Researcher: Which surface does this minibinder cover on the TfoX N-terminal domain-containing protein from Paracoccaceae?

Target: MPVSPDLELFLREQLQGRVRTRPMFGGFGLYLGEKPAGYLFNDALYLRRLPALGPLLDFLPERPPAEPPVRGAQPYWRIEPDLWEDPDWLLDLLRAASEAAPPRRPRRPRRAKTPAEH

Starting binder: SKYISEAELDGILYKAFKELAKNGTSRKEARSALYAIIEKYFNKGLISEKTTEEFRKIAALVVDMMLPPDDEANQ

Backbone model:
């Protein structure tokens, strides 16, 4: 089951209107300004597993699970609603995720070319 | 009416994306497959040009967010 509209509204109200949402393949994309920050799907918030999120996740008693949102997708940190109780922490997490989103930069031939060559 | 709703199109694309992801489809191929579905509905007169443009952007974002990077190059 994708995500209930009540849960999407709760999340937007928890973040005091600082995020924008858009319907996106059975769930909602979350944005800070024009930057994608996360994906609300399956009644959880999914965040890319970016290094920038580590220090914020380390505040939790244990890290959230890493799960793909759909079978075959890459794993994401799955942030359940019980972790949405601290809006300042949650907003910092989303801000870090949006700032660490993949850049749309030109090629840097040396870097990306052959790390694995598989 | 003649147009399908955006919710219906979203559901169609979500189902297609789930199969593409399950089958290990590359980002490039998945994007092309989703674009082909969107274009099919536009060519049948079932969605507007504006809806076509919006859903192409959503499809590209979903592919880039959820599928692993293609082996050859970063996008």
């Amino acid at each position: 089951m994708p995500v209930s509209p009540d849960l999407e509204l709760f999340l937007r109200e928890q973040l005091q209107g600082r995020v924008r949402t858009r319907p996106m393949f059975g769930g909602f994309g979350l944005y800070l300004g024009e930057k994608p920050a996360g994906y609300l799907f399956n009644d959880a918030l999914y965040l890319r597993r970016l290094p920038a999120l580590g220090p914020l996740l380390d505040f939790l008693p244990e890290r959230p699970p890493a799960e793909p949102p759909v079978r075959g997708a890459q794993p994401y940190w799955r942030i359940e609603p019980d972790l949405w109780e601290d809006p300042d922490w949650l907003l910092d997490l989303l801000r870090a995720a949006s700032e660490a989103a993949p850049p749309r930069r030109p090629r840097r031939p040396r870097r990306a070319k052959t790390p694995a060559e598989h | 009416s003649k147009y399908i709703s955006e919710a219906e199109l979203d559901g169609i694309l979500y189902k297609a994306f789930k199969e593409l992801a399950k089958n290990g489809t590359s980002r490039k191929e998945a994007r092309s497959a989703l674009y082909a579905i969107i274009e099919k509905y536009f060519n049948k007169g079932l969605i507007s040009e504006k809806t076509t443009e919006e859903f192409r952007k959503i499809a590209a974002l979903v592919v880039d967010m959820m599928l692993p990077p293609d082996d050859e190059a970063n996008q």

Modeller: It covers the target's Met24–Gly26 loop, strands bearing Tyr31, Pro36, Tyr39 and Phe41, and the Pro69–Tyr76 loop. The binder's three helices gather around target Phe25. Every structure and binding effect here, however plausible, is computed rather than measured.

Researcher: Are the binder replacements Y14L and L61E bad news for binding?

Modeller: No, predicted binding rises, making this mutant the incumbent, the design to beat. In helix 1, Leu14 keeps tyrosine's contacts with target Phe25 and Phe41. In helix 3, Glu61 gives up target Pro36 but hydrogen-bonds to Tyr31. A carboxylate plausibly suits that hydroxyl, though neither replacement is tested alone.

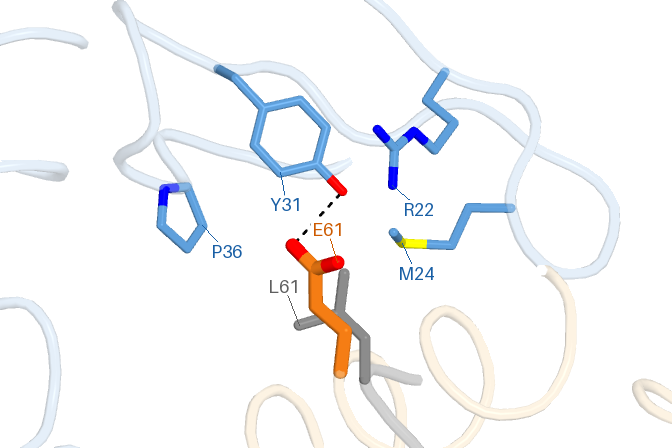
L61E beside target Met24, Tyr31 and Pro36, with the old side chain gray, the new orange and the target blue. The close-ups each come from a single predicted structure, whose polar contacts are dashed; a bond that most other predictions lack is treated as absent in the text.

Researcher: With A59S, M66L and P68H, does the binder become less sticky?

Modeller: It is predicted to become stickier, and all three carry forward. Binder Leu66 keeps methionine's contacts with target Tyr39, Pro69 and Gln74 and adds Tyr76, perhaps fitting those rings better. Binder position 59 still only grazes target Phe25, and 68 still rests against Gln74.

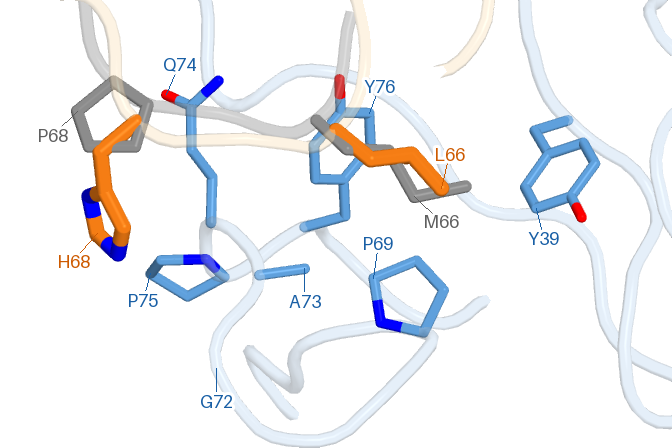
M66L and P68H near target Tyr39, Pro69, Gln74 and Tyr76.

Researcher: Do S32A and M65Y bring a gain in affinity?

Modeller: No, computed affinity falls. Binder Tyr65 reaches beyond methionine's partners to target Pro36, Gly38 and Arg48, but loses a backbone hydrogen bond to Gln74, which may offset that reach. Binder position 32 has no lasting target contact either way.

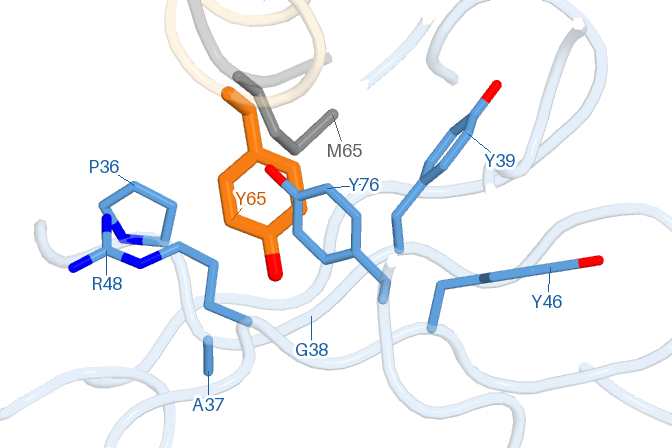
M65Y among target Pro36, Gly38, Tyr39 and Arg48.

Researcher: What is the outcome of K57A, M65Y and A73L?

Modeller: A predicted reduction in binding. Binder Tyr65 again reaches target Gly38 and Arg48 while losing the Gln74 bond. The other replaced positions never settle against the target.

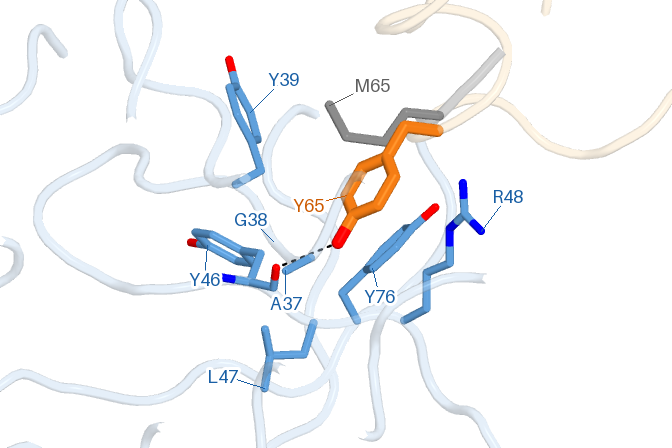
M65Y near target Gly38, Tyr39 and Arg48.

Researcher: Is E53R with M65Y bad news?

Modeller: Yes, modelled binding suffers. Binder Tyr65 again lacks the bond to target Gln74. Binder position 53 stays uninvolved, but Lys57 now approaches target Arg22, where like charges may repel.

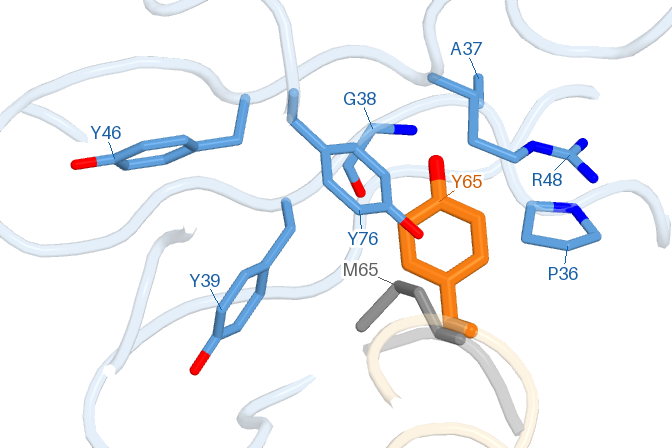
M65Y beside target Pro36, Arg48 and Tyr76.

Researcher: Do K15E, E39D and M65Y make it less sticky?

Modeller: Yes, in the prediction. Binder Tyr65 gains target Pro36 and Arg48 but loses Tyr39 and the Gln74 bond. Binder positions 15 and 39 have no stable partners before or after.

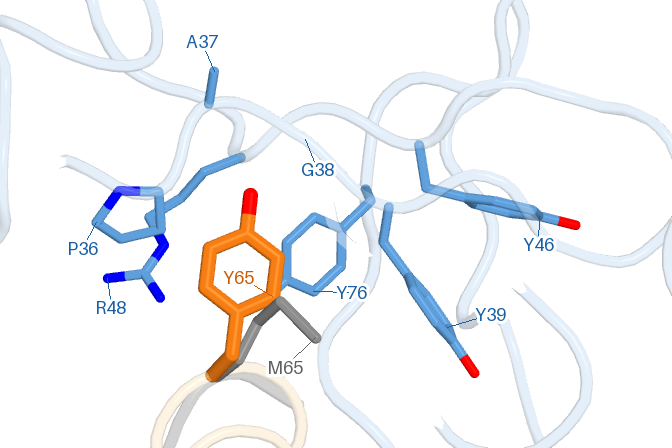
M65Y with target Pro36, Tyr39 and Arg48.

Researcher: Is E39D, K57A and M65Y a gain-of-affinity combination?

Modeller: Yes, predicted affinity improves, and this becomes the incumbent. Binder Tyr65 lies against target Pro36, Tyr39 and Arg48 while keeping methionine's backbone bonds to Gln74 and Tyr76. Elsewhere, binder Leu14 trades target Phe41 for Met1, and binder Glu61 gains target Pro36. Tyrosine may pay off only when the Gln74 bond survives. Why it survives here is unclear: both companion replacements lack steady target contacts, and each also appears in a losing mutant.

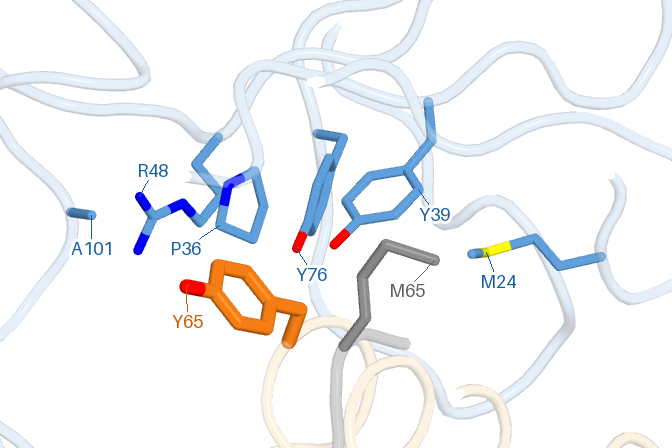
M65Y amid target Pro36, Tyr39, Arg48 and Tyr76.

Researcher: What comes of reverting with S59A and H68P?

Modeller: A large reduction in predicted binding. Both positions keep their contacts, but binder Leu14 loses target Met1, and binder Glu61 loses target Pro36 and the incumbent's hydrogen bond to Tyr39. The damage may therefore be indirect.

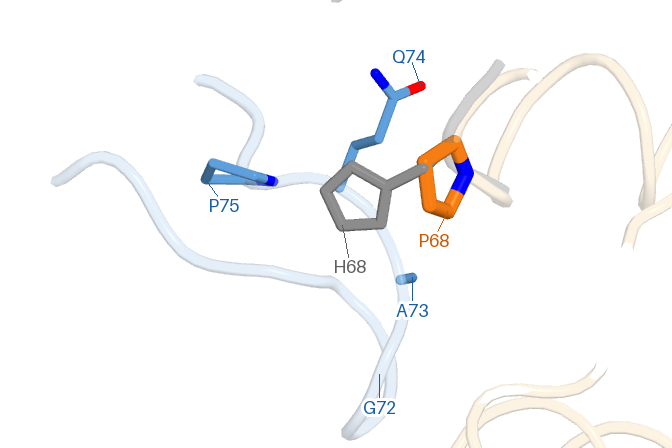
H68P beside target Ala73, Gln74 and Pro75.

Researcher: Are D10Y, E61L and Y65H bad news?

Modeller: Yes, predicted binding suffers greatly, and no reliable bound arrangement emerges. In the incumbent, Asp10 hydrogen-bonds to the target's Phe25 and Gly26 backbone, and Glu61 to target Tyr31 and Tyr39. Removing both carboxylates while shrinking the ring at binder position 65 plausibly strips away anchors.

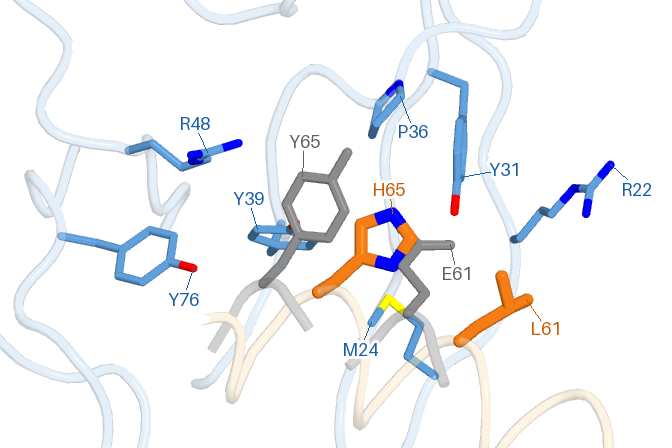
Y65H and E61L with target Tyr31, Pro36, Tyr39 and Arg48.

Researcher: With L13Q, Y65L and N74Q, is the binder less sticky?

Modeller: Yes, far less, as modelled. Binder Gln13 still meets target Phe25, but offers that ring a polar amide in place of hydrocarbon. Binder Leu65 keeps the backbone bonds and shifts its packing from target Pro36 to Tyr76. Either could hurt; binder position 74 remains unengaged.

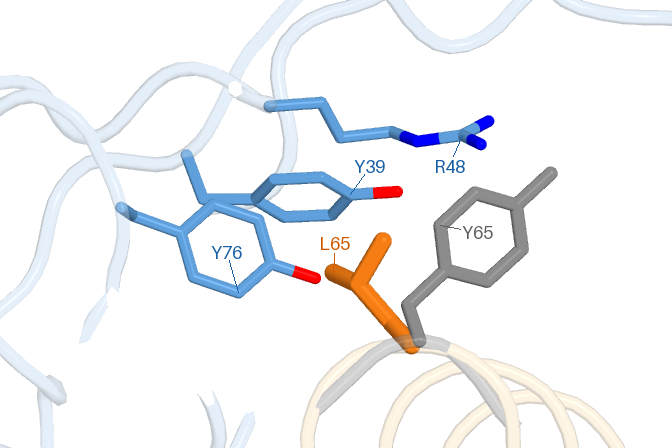
Y65L near target Tyr39, Arg48 and Tyr76, with the old binder overlaid on the new pose.

Researcher: Do F17I and A21W raise affinity?

Modeller: No, expected affinity drops sharply. Binder Ile17 keeps target Phe25 but loses Val70, while Trp21 presses on target Val70 and Arg71, which alanine only brushes. The binder shifts, and its Lys22 loses a backbone bond to target Arg71, suggesting too little room for tryptophan.

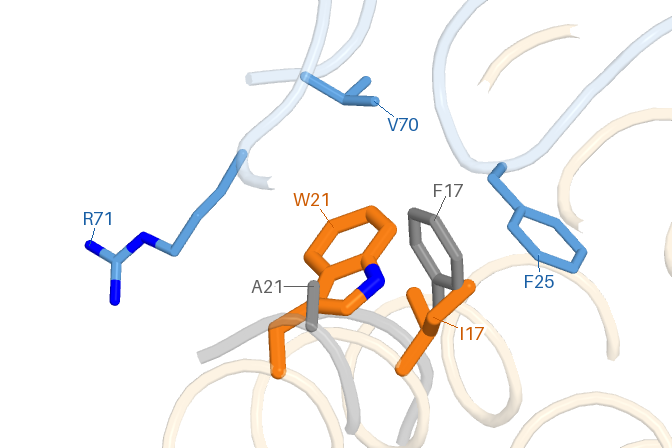
A21W and F17I near target Phe25, Val70 and Arg71, with the old binder overlaid on the new pose.

Researcher: What is the binding outcome of R27Q and H68P?

Modeller: A large predicted reduction. Binder position 27 loses a glancing contact with target Gln74, which Pro68 still touches. Binder Glu61 gains a salt bridge to target Arg22 but again loses Pro36 and the Tyr39 bond. Both proline reversions fare badly, so its rigid backbone may disturb the neighbouring helix, though neither mutant isolates it.

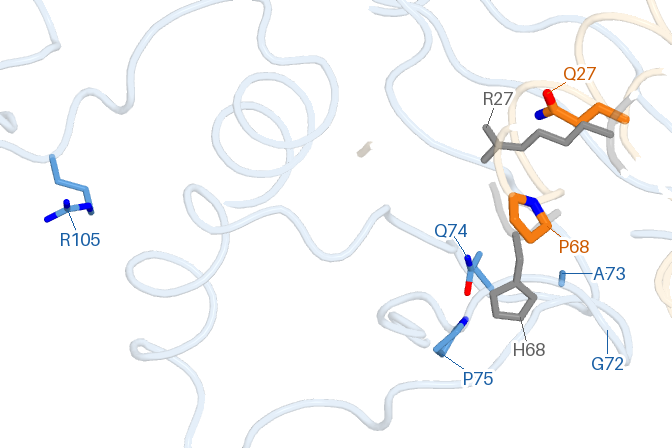
H68P and R27Q with target Gln74, Pro75 and Arg105.

Researcher: Is restoring the methionines, Y65M and L66M, bad news?

Modeller: Yes, computed binding weakens. Binder Met65 gives up target Pro36 and Arg48, and binder Met66 gives up target Phe41 and Tyr76. Their backbone bonds persist, which points toward poorer side-chain fit.

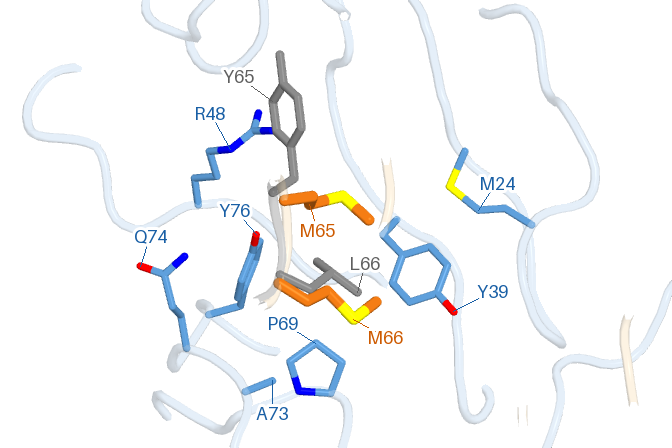
Y65M and L66M near target Tyr39, Arg48 and Tyr76, with the old binder overlaid on the new pose.

Researcher: Do L14W and L66S leave it less sticky?

Modeller: Yes, much less by prediction. Binder Ser66 keeps the backbone bond to target Gln74 but loses leucine's packing against Tyr39, Phe41, Pro69 and Tyr76. Serine is probably too small and polar for that patch, though binder Trp14, trading target Met1 for Val70, may contribute.

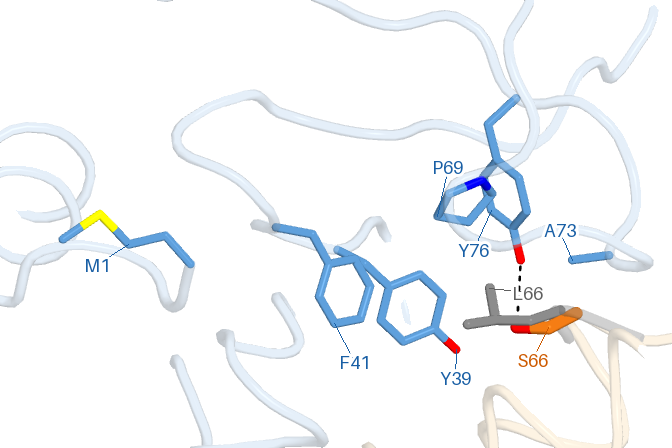
L66S among target Tyr39, Phe41, Pro69 and Tyr76.

Researcher: Is D10F with A21G a gain in affinity?

Modeller: No, predicted affinity falls steeply, and the binder cannot be placed with confidence. Phenylalanine's ring cannot reproduce aspartate's hydrogen bonds to the target's Phe25 and Gly26 backbone, and glycine may loosen binder helix 1.

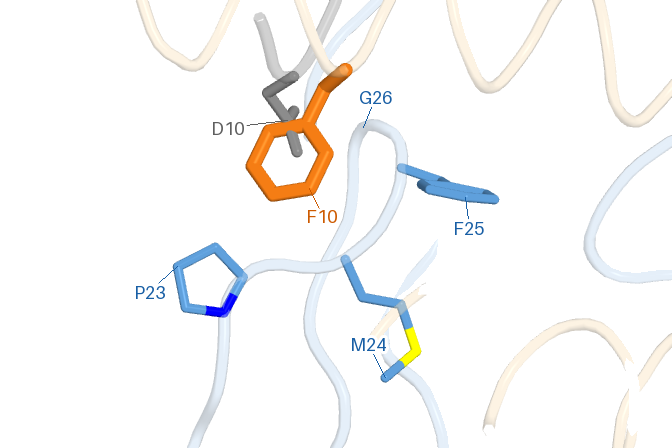
D10F with target Met24, Phe25 and Gly26.

Researcher: What is the outcome of L14F and K22A?

Modeller: A large reduction in modelled binding. Binder Ala22 keeps the backbone bond to target Arg71. Binder Phe14 leaves target Met1 and adds Gly26, Phe41 and Val70, but binder Glu61 and Tyr65 lose their respective bonds to target Tyr39 and Gln74. Extra bulk on helix 1 may unseat helix 3.

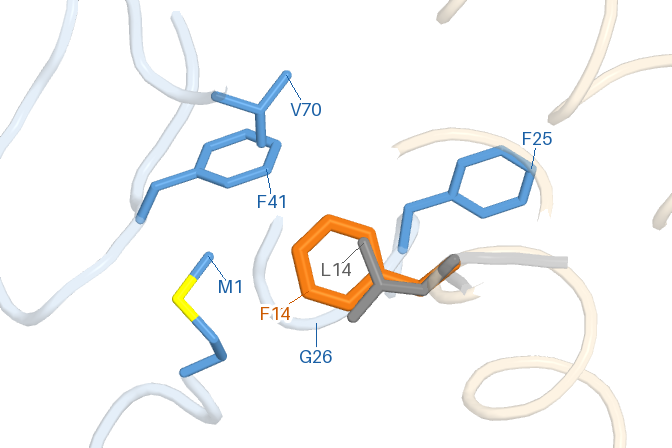
L14F among target Met1, Phe25, Phe41 and Val70.

Researcher: Which design comes out best?

Modeller: The incumbent carrying Y14L, E39D, K57A, A59S, L61E, M65Y, M66L and P68H. It is predicted to bind far better than the start, with a confidently modelled interface.

Its sequence: SKYISEAELDGILLKAFKELAKNGTSRKEARSALYAIIDKYFNKGLISEKTTEEFRAISAEVVDYLLHPDDEANQ

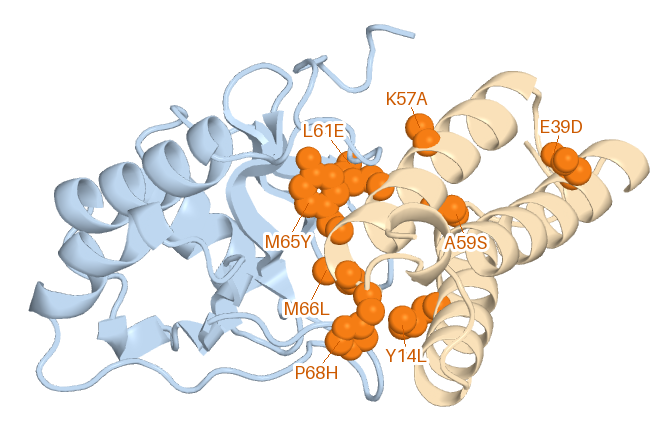
The final complex, with the target pale blue, the binder pale orange and side chains that differ from the start as orange spheres.

Researcher: So what does this target want from a binder?

Modeller: Replacements come in groups, so individual preferences are inferred. The predictions favor surrounding target Phe25 with hydrophobic binder residues, Leu13, Leu14, Phe17, Leu34, Ile58 and Val62, while Asp10 holds that target loop's backbone. On binder helix 3, they favor a carboxylate at 61 for target Tyr31 and Tyr39, leucine at 66 for the aromatic patch, and tyrosine at 65 provided its backbone bond to target Gln74 survives. Histidine is favored just beyond, at 68.

They disfavor binders with aromatics at 10 or 14, tryptophan at 21, polar residues at 13 or 66, or proline at 68. Above all, added packing seems a poor trade when it costs backbone hydrogen bonds to the target's Arg71 or Gln74.